Biochemist: The target is an SMI1/KNR4 family (SUKH-1) protein from Eubacteriales: MYNFIKKTIDNYSISINEIRMVEKKFDIIFPKNLVDFFLKYNGAEIWLCEVNKNNNRYEVAELIPIKYGRLPVEKILRWDIDDGIVEKGMIPIARDRGGNVYYLSVKTGNIVLYYVDDIENPICISSNIDEFLENFIIKK

The starting antibody Fv is: VH: QVQLVQSGAEVKKPGSSVKVSCKASGYGTNSVDLNWVRQAPGQGLEWMGEIFLGDLTTYYNEKFKAKATITADKSTSTAYMELSSLRSEDTAVYYCARIRFLSNSGLDYWGQGTTVTVSS VL: DIQMTQSPSSLSASVGDRVTITCRASQDIRFLLNWYQQKPGKAPKLLIYYANKLQSGVPSRFSGSGSGTDFTFTISSLQPEDIATYFCQQTSSNSVTFGGGTKVEIK

In silico complex, binder last:
Amino acid sequence: MYNFIKKTIDNYSISINEIRMVEKKFDIIFPKNLVDFFLKYNGAEIWLCEVNKNNNRYEVAELIPIKYGRLPVEKILRWDIDDGIVEKGMIPIARDRGGNVYYLSVKTGNIVLYYVDDIENPICISSNIDEFLENFIIKK
Amino acid sequence: QVQLVQSGAEVKKPGSSVKVSCKASGYGTNSVDLNWVRQAPGQGLEWMGEIFLGDLTTYYNEKFKAKATITADKSTSTAYMELSSLRSEDTAVYYCARIRFLSNSGLDYWGQGTTVTVSS
Amino acid sequence: DIQMTQSPSSLSASVGDRVTITCRASQDIRFLLNWYQQKPGKAPKLLIYYANKLQSGVPSRFSGSGSGTDFTFTISSLQPEDIATYFCQQTSSNSVTFGGGTKVEIK
């Protein structure tokens, strides 16, 4: 279990079929390592973290669950489609306390941070989800 | 700029129903998450429920699940709340409010409120 | 249901005073707590979200702190325009709960 996970939430567990339903509904294919992450840690509660990129620190406050919670993956995907905020193939996986969203690009595998107040200037944070998660530093 | 404009004040008799509307306009309102909050005279705030206009998913405070029906028309970006079997204790100001866009953190825009008065 | 206990229910202070209001949650809500200001006859206004993040356009004399179950809202130097009722709100579950409110008056 990652050290940044404060606790897992057992009643937030999801099945592979539930992930496939999201893929079909939004015409998107989740990478295998992201699927494996959701199957094991869907909606896990985390400590407040940072990730570093080019001497800048970027906050990570929450993982975004499929199906459960008040702001699941499906709701963000619907917003993105309806309001044209990010391009197709961007899977929301985490956010900071300001509501800025970290996406995994299925096209590139990159983790990209979008600012809610500055959508046109996204920041590439990591080259894949494993690098992203491994670089979480718990904020004191 | 985001605006939430609610329907006008209503005076109703006990046992009747009322339907309050909330029209959203501005950036990020095609799939806005609208919440309904009531405030009885001299009282605090009570969350009644919400509707996500993106897929019309609704959530209710169990206290109000039998009293309120929340609906929306996505094509007009308008949410509605119907209150049934009105009683004098339903006299209140009813607000709609938006959750911060792409956030689970607070109601950043509020409608002006709709006063519903239930009296004989 | 998560209960939010807000205290005090009312207070009076002089202009320039430091004002402190507290909220306690009946269970751990991490940082998912907001603070609102409501003036008579007006809709509430969001001041602070995620326990300590200042909403755009809100004066810096307003601040928030805390996590878990115990939260504090502070006005560092009370101004005449700060006469209002202040509410906390938790959003950590599918059910949203407000605190009972704190009425702030000028002596």
């Amino acid at each position: 279990m990652y050290n940044f996970i404060k606790k897992t939430i057992d009643n937030y567990s999801i099945s592979i079929n539930e992930i496939r339903m999201v893929e079909k509904k939004f015409d998107i294919i989740f990478p295998k390592n992201l699927v494996d992450f959701f199957l094991k840690y869907n909606g896990a509660e985390i400590w407040l973290c940072e990730v570093n990129k080019n001497n800048n620190r970027y906050e990570v406050a929450e993982l975004i669950p499929i199906k459960y919670g008040r702001l699941p993956v499906e709701k963000i995907l619907r917003w993105d489609i309806d309001d044209g905020i990010v391009e197709k193939g961007m899977i929301p996986i985490a956010r900071d306390r300001g509501g800025n969203v970290y996406y995994l690009s299925v096209k590139t595998g990159n983790i990209v941070l979008y600012y809610v107040d500055d959508i046109e200037n996204p920041i590439c944070i990591s080259s894949n989800i494993d690098e992203f998660l491994e670089n979480f530093i718990i904020k004191k | 700029q985001v605006q939430l404009v609610q329907s006008g004040a209503e005076v109703k008799k006990p046992g009747s129903s009322v339907k309050v509307s909330c029209k959203a306009s501005g950036y990020g309102t095609n799939s806005v998450d609208l919440n309904w909050v009531r405030q009885a005279p001299g009282q605090g705030l009570e969350w009644m429920g919400e509707i996500f206009l993106g897929d019309l998913t609704t959530y209710y405070n169990e206290k109000f699940k039998a009293k309120a029906t929340i609906t929306a028309d996505k094509s007009t970006s308008t949410a509605y709340m119907e209150l049934s079997s009105l009683r004098s204790e339903d006299t209140a100001v009813y607000y709609c409010a938006r959750i911060r866009f792409l956030s689970n953190s607070g109601l950043d825009y509020w409608g002006q409120g709709t006063t519903v008065t239930v009296s004989s | 249901d998560i209960q939010m206990t807000q205290s005090p229910s009312s207070l009076s202070a002089s202009v320039g005073d430091r004002v402190t209001i507290t909220c306690r949650a009946s269970q751990d809500i991490r940082f998912l707590l907001n603070w609102y200001q409501q003036k008579p006859g007006k809709a509430p206004k969001l001041l602070i979200y995620y326990a300590n993040k200042l909403q755009s356009g809100v004066p810096s004399r307003f601040s928030g702190s805390g996590s878990g179950t115990d939260f504090t809202f502070t006005i560092s130097s009370l101004q005449p325009e700060d006469i209002a009722t202040y509410f906390c709100q938790q959003t950590s579950s599918n059910s949203v709960t407000f605190g009972g409110g704190t009425k702030v008056e000028i002596k």

Structural biologist: All structures and binding effects here are predictions, and experiments might show something different.

Biochemist: Numbering sequentially along the heavy (H:) and light (L:) chains, the first round puts arginine in place of H:Ser103. Is binding stronger or weaker?

Structural biologist: Much weaker, by prediction. The serine only grazes the target's Leu71 and Gly99, and with arginine no reliable binding arrangement emerges. I infer that this part of the third heavy-chain loop has little room for a long side chain. Serine stays.

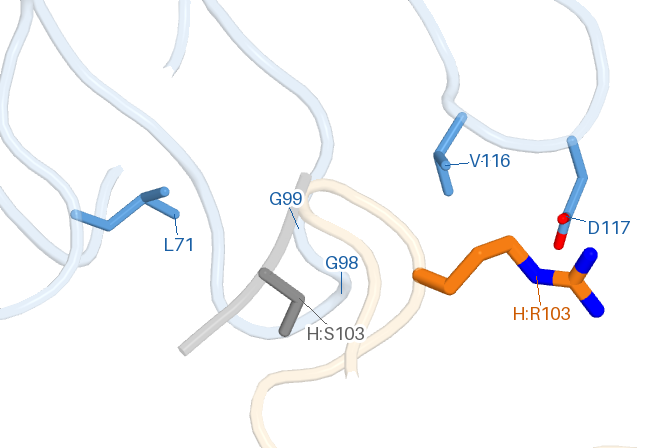
Arginine (orange) in place of H:Ser103 (gray) is laid onto the earlier pose, with target residues including Leu71, Gly99 and Val116 in blue. In every panel, a dashed line is a polar contact in that particular model; a bond that most other predictions lack is treated as absent in the text.

Biochemist: With isoleucine in place of H:Ser31 and tryptophan in place of H:Asn35, does binding go down?

Structural biologist: Yes, predicted binding falls sharply. H:Ser31 rests against the target's Trp79 and Asp82 and hydrogen-bonds to both, while H:Asn35 just reaches its Arg70. The variant has no dependable placement. Losing the serine hydroxyl or adding bulk could be responsible, and neither mutation is kept.

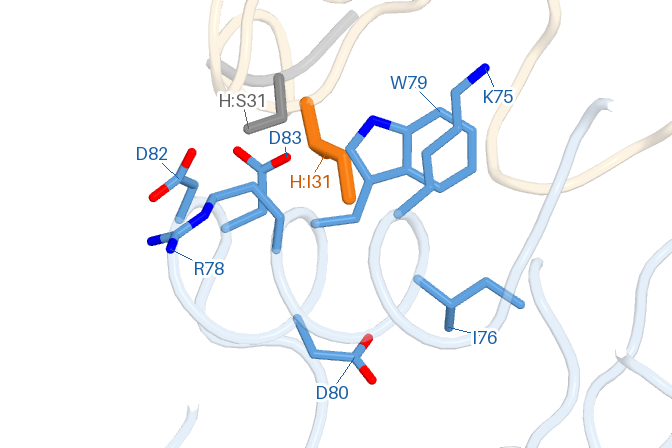
Isoleucine in place of H:Ser31 is overlaid on the earlier pose near target Trp79, Asp82 and Asp83.

Biochemist: True or false: compared with the best design so far, tyrosine in place of H:Glu50 changes binding very little.

Structural biologist: False; modelled binding deteriorates badly. The glutamate forms salt bridges with the target's Arg70 and Lys75. Neutral tyrosine cannot pair charges that way, which may be why the complex becomes uncertain. Glutamate remains.

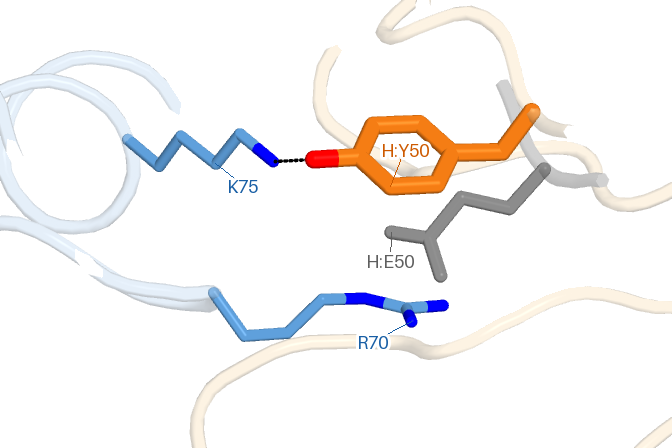
Tyrosine in place of H:Glu50 appears with target Arg70 and Lys75.

Biochemist: Should isoleucine in place of H:Glu50 go into affinity maturation?

Structural biologist: No; it is predicted to undermine binding severely, again leaving no trustworthy pose. Both an aromatic and an aliphatic replacement fail, suggesting that the target's Arg70 and Lys75 need a negative partner here.

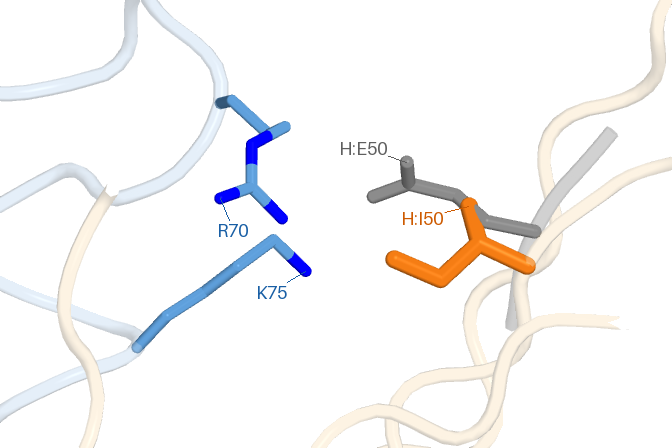
Isoleucine in place of H:Glu50 is shown beside target Arg70 and Lys75.

Biochemist: Which word fits binding with phenylalanine in place of H:Thr29, stronger or weaker?

Structural biologist: Weaker, by a wide predicted margin, so threonine stays. It sits in the first heavy-chain loop and merely brushes the target's Asp83, yet the variant cannot be placed with confidence. That faint contact does not explain so large a loss.

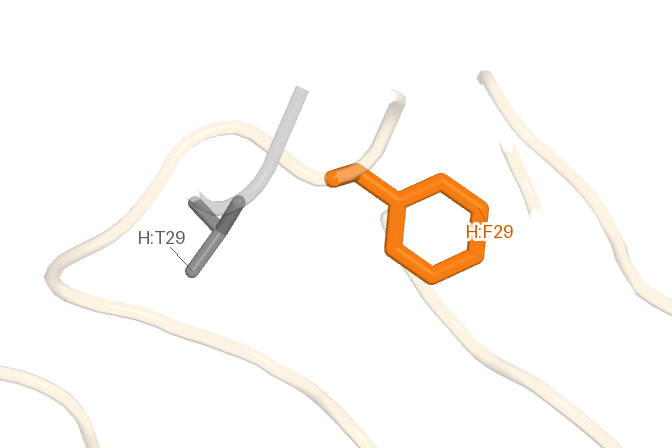
Phenylalanine in place of H:Thr29 is shown with no target residue near enough to draw.

Biochemist: Does binding drop with tyrosine in place of H:Phe52 and lysine in place of H:Arg100?

Structural biologist: Yes, the computed drop is steep, and both are set aside. H:Phe52 lies against the target's Lys75, Arg78 and Trp79, and H:Arg100 hydrogen-bonds to the backbone of its Gly98. The mutations look conservative, but one adds a hydroxyl to a packed ring and the other alters hydrogen-bonding geometry. Either might explain why no convincing complex forms.

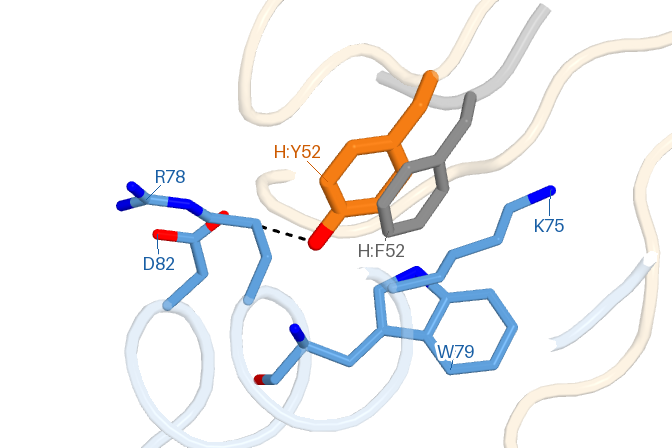
Tyrosine in place of H:Phe52 appears with target Lys75, Arg78, Trp79 and Asp82.

Biochemist: True or false: phenylalanine in place of H:Leu102, with threonine in place of L:Lys53, makes little difference.

Structural biologist: False; predicted binding improves, and this becomes the best design so far. Leucine contacts the target's Trp79, Val101 and Val116, whereas phenylalanine spreads across its hydrophobic patch of Ile76, Ile85, Val101, Tyr103 and Val116. L:Lys53 holds a positive charge against the target's Arg97; threonine removes that charge and hydrogen-bonds to the arginine's backbone. Both changes plausibly help, but this round cannot separate them.

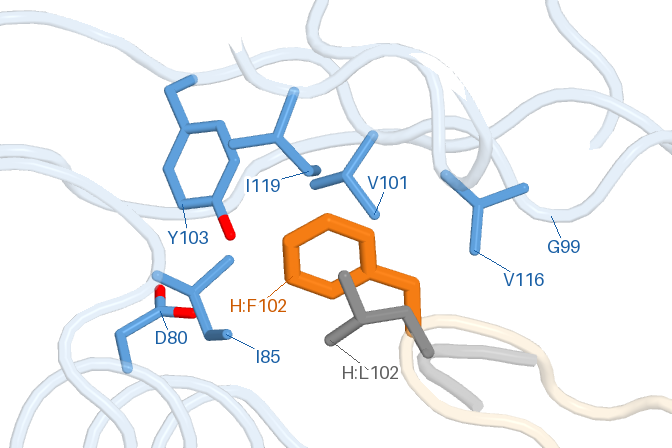
Phenylalanine in place of H:Leu102 is shown among target Ile85, Val101, Tyr103 and Val116.

Biochemist: Should we carry forward serine in place of H:Gly54, tryptophan in place of H:Phe101 and isoleucine in place of L:Leu32?

Structural biologist: No; together they are expected to damage binding greatly. H:Phe101 sits against the target's Trp79 and Ile85, while H:Gly54 skims its Arg78 and Asp82, and L:Leu32 its Glu62. The larger tryptophan might crowd the interface, but with three mutations and no reliable pose, that is a guess.

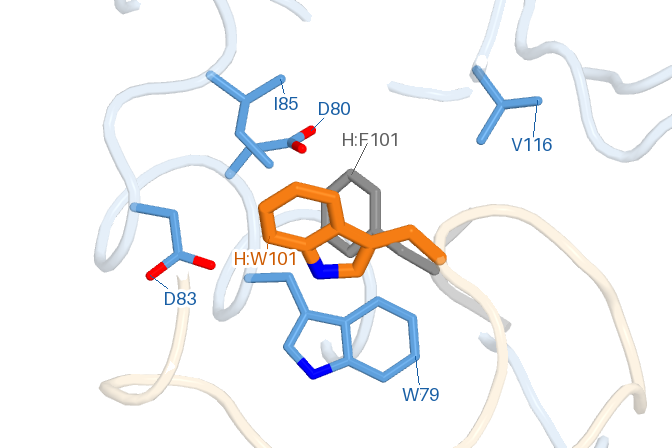
Tryptophan in place of H:Phe101 appears with target Trp79, Ile85 and Val116.

Biochemist: Take aspartate in place of H:Phe102 and proline in place of H:Asn104. Stronger or weaker?

Structural biologist: Weaker in the prediction, so neither stays. Of the target patch that phenylalanine covers, aspartate keeps only Val116. Proline settles against the target's Arg95 and Gly99, where asparagine made only glancing contacts. Putting a charge in place of the hydrophobic ring probably costs more than any such packing returns.

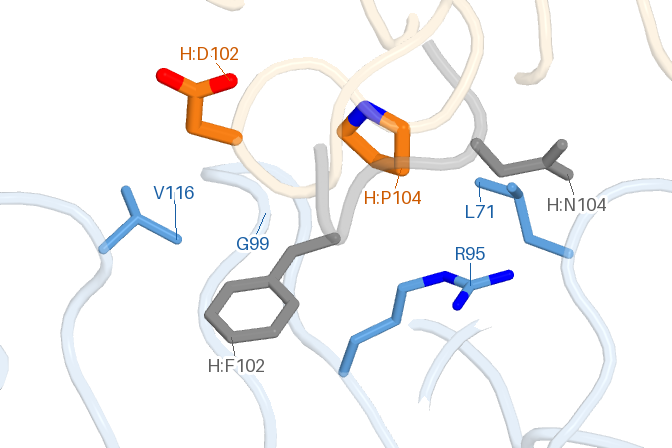
Aspartate in place of H:Phe102 and proline in place of H:Asn104 appear near target Leu71, Arg95, Gly99 and Val116, with the old binder laid onto the new pose.

Biochemist: Does binding fall with lysine in place of H:Thr29, histidine in place of H:Phe52 and glutamine in place of H:Arg100?

Structural biologist: Yes, modelled binding falls a long way, and all three are dropped. Lysine finds no stable contact. Histidine keeps the target's Arg78 but loses Lys75 and Trp79. In the best design so far, H:Arg100 lies against the target's Val116 and pairs with its Asp117, whereas glutamine just brushes its Trp79. H:Asn30 also loses contacts with the target's Asp82 and Asp83. Gains elsewhere, including a salt bridge from H:Asp55 to target Arg78, apparently do not compensate.

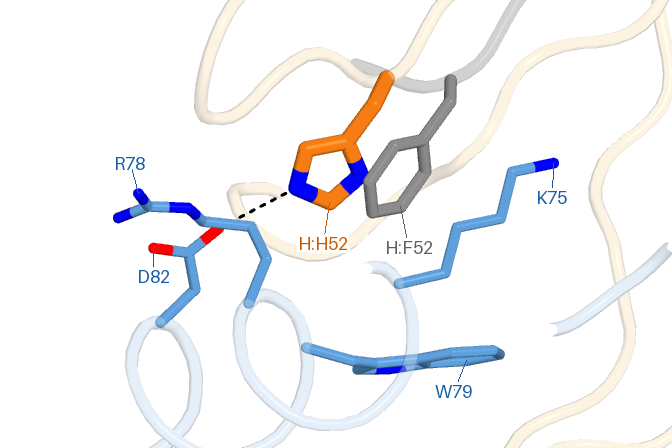
Histidine in place of H:Phe52 is shown with target Lys75, Arg78 and Trp79.

Biochemist: True or false: binding hardly changes with valine in place of H:Phe101, glycine in place of H:Ser103 and tyrosine in place of L:Ser92.

Structural biologist: False; computed binding improves, and all three join the best design so far. Valine keeps the target's Trp79 and trades Ile85 for Lys75 and Ile76. Glycine, like serine, touches the target only lightly. Tyrosine just reaches the target's Glu45, where L:Ser92 had no lasting contact. Smaller side chains may let the heavy-chain loop seat better, though no single mutation can take the credit.

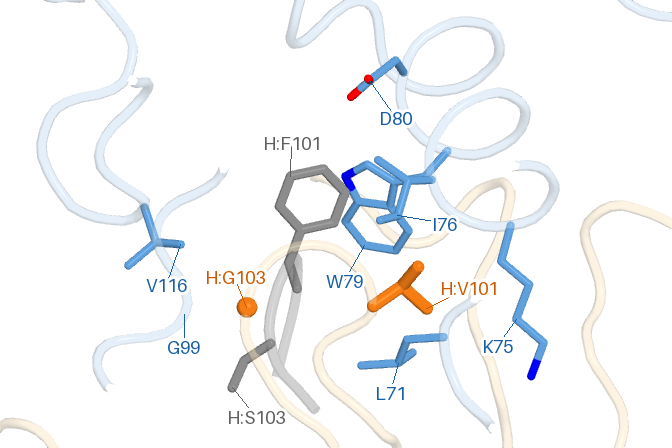
Valine in place of H:Phe101 and glycine in place of H:Ser103 appear with target Lys75, Ile76, Trp79 and Gly99.

Biochemist: Does aspartate in place of H:Gly103 belong in affinity maturation?

Structural biologist: No; it is predicted to weaken binding drastically. Glycine lies just within reach of the target's Arg95, Gly99 and Val116, and aspartate leaves the pose unresolved despite that nearby arginine. Since both charges fail at this position, limited space or the cost of burying a charge seems likely.

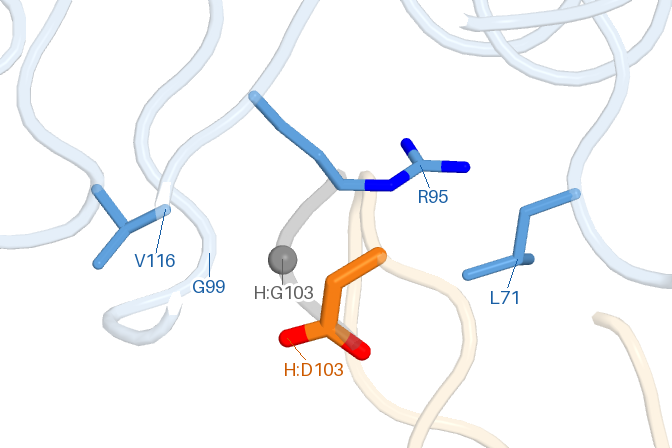
Aspartate in place of H:Gly103 is overlaid on the earlier pose near target Arg95, Gly99 and Val116.

Biochemist: Is binding stronger or weaker with leucine in place of H:Phe102?

Structural biologist: Far weaker, as modelled. Leucine retains the target's Trp79 and Val101 but gives up Tyr103, Tyr114, Val116 and Ile119, which the ring now reaches. The hydrogen bond from L:Tyr50 to target Glu62 also disappears. This lone reversal isolates the value of phenylalanine, probably its broad hydrophobic coverage, and the ring stays.

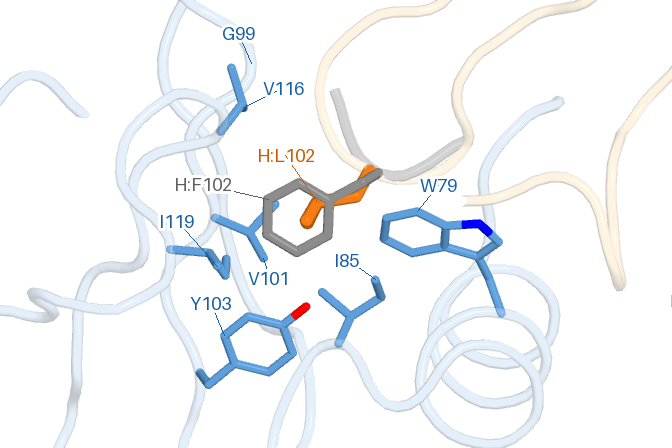
Leucine in place of H:Phe102 is shown among target Trp79, Val101, Tyr103, Val116 and Ile119.

Biochemist: With proline in place of H:Arg100, does binding go down?

Structural biologist: No, predicted binding goes up, making this the best design so far. Arginine's contacts with the target's Val116 and Asp117 vanish, and proline only grazes its Trp79. However, H:Asn30 gains packing against the target's Asp83, and H:Ser31 a backbone hydrogen bond to it. Proline may hold its loop in a shape that helps the neighboring loop settle, outweighing the lost salt bridge.

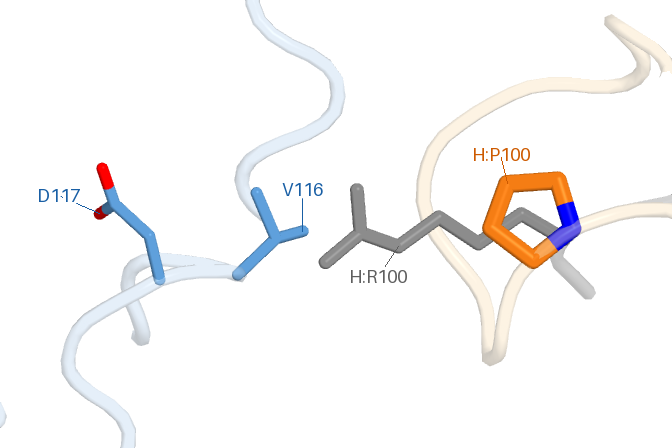
Proline in place of H:Arg100 appears with target Val116 and Asp117.

Biochemist: True or false: little changes with tyrosine in place of H:Thr29, asparagine in place of L:Asp28 and serine in place of L:Tyr50.

Structural biologist: False; expected binding deteriorates greatly, so none is kept. Tyrosine loses the backbone hydrogen bond that H:Thr29 now makes to the target's Asp83. Serine still contacts the target's Arg97 and bonds to its backbone, but forfeits the bond to Glu62. Asparagine gains a hydrogen bond to the target's Glu45. The losses seem to dominate, consistent with the earlier aromatic replacement of H:Thr29, though the blame cannot be divided.

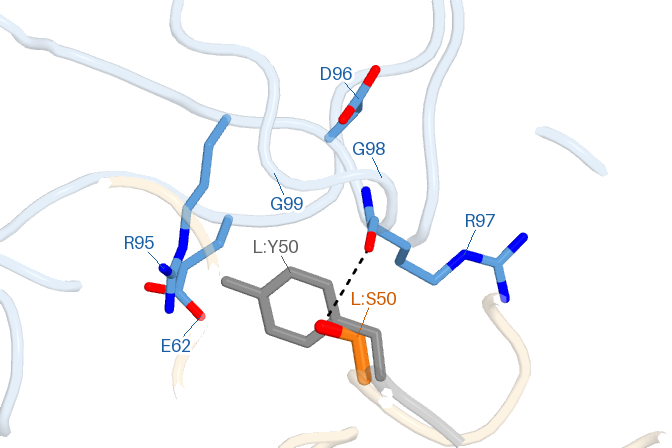
Serine in place of L:Tyr50 is shown with target Glu62, Arg95 and Arg97.

Biochemist: Should arginine in place of H:Pro100 and isoleucine in place of L:Phe31 go forward?

Structural biologist: No; the pair is predicted to undermine binding badly. Arginine skims the target's Gly98 and Val116 without recovering its salt bridge, while H:Asn30 and H:Ser31 lose backbone bonds to target Asp83. Isoleucine keeps the ring's contact with the target's Arg97 but loses Ala61. That fits a shaping role for proline, although both mutations may contribute.

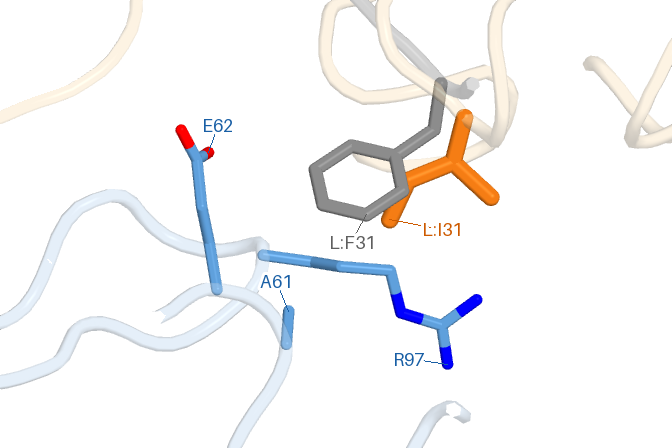
Isoleucine in place of L:Phe31 appears with target Ala61, Glu62 and Arg97.

Biochemist: Which design is best overall?

Structural biologist: The one with proline in place of H:Arg100, valine in place of H:Phe101, phenylalanine in place of H:Leu102, glycine in place of H:Ser103, threonine in place of L:Lys53 and tyrosine in place of L:Ser92. It is predicted to bind far better than the start, with a confidently modelled interface.

Its sequence is: VH: QVQLVQSGAEVKKPGSSVKVSCKASGYGTNSVDLNWVRQAPGQGLEWMGEIFLGDLTTYYNEKFKAKATITADKSTSTAYMELSSLRSEDTAVYYCARIPVFGNSGLDYWGQGTTVTVSS VL: DIQMTQSPSSLSASVGDRVTITCRASQDIRFLLNWYQQKPGKAPKLLIYYANTLQSGVPSRFSGSGSGTDFTFTISSLQPEDIATYFCQQTYSNSVTFGGGTKVEIK

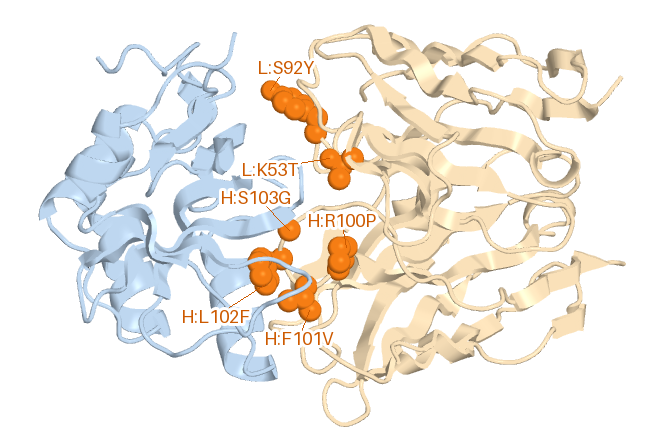
The whole final complex shows the target in pale blue and the binder in pale orange, with side chains that differ from the start as orange spheres.

Biochemist: What does this target want from a binder?

Structural biologist: The predictions favor an aromatic ring, H:Phe102, on the target's hydrophobic patch of Ile85, Val101, Tyr114, Val116 and Ile119. They favor compact neighbors around it: H:Pro100, H:Val101 against target Trp79, and H:Gly103, although the latter two improve the design only as part of a group.

They also favor an acid at H:Glu50 facing target Arg70, and small polar residues from H:Thr29 to H:Ser31 along target Asp82 and Asp83. The best design retains H:Asp33 paired with target Lys75, and H:Phe52 against target Lys75, Arg78 and Trp79. Around the target's Arg97 it places the rings of L:Phe31 and L:Tyr50 and the uncharged L:Thr53.

They argue against losing the charge of H:Glu50, putting a charged side chain at H:Gly103, shrinking H:Phe102 or adding bulk at H:Thr29. Replacing H:Ser31, H:Phe52, L:Phe31 or L:Tyr50 also looks risky, though that evidence comes only from combined mutations.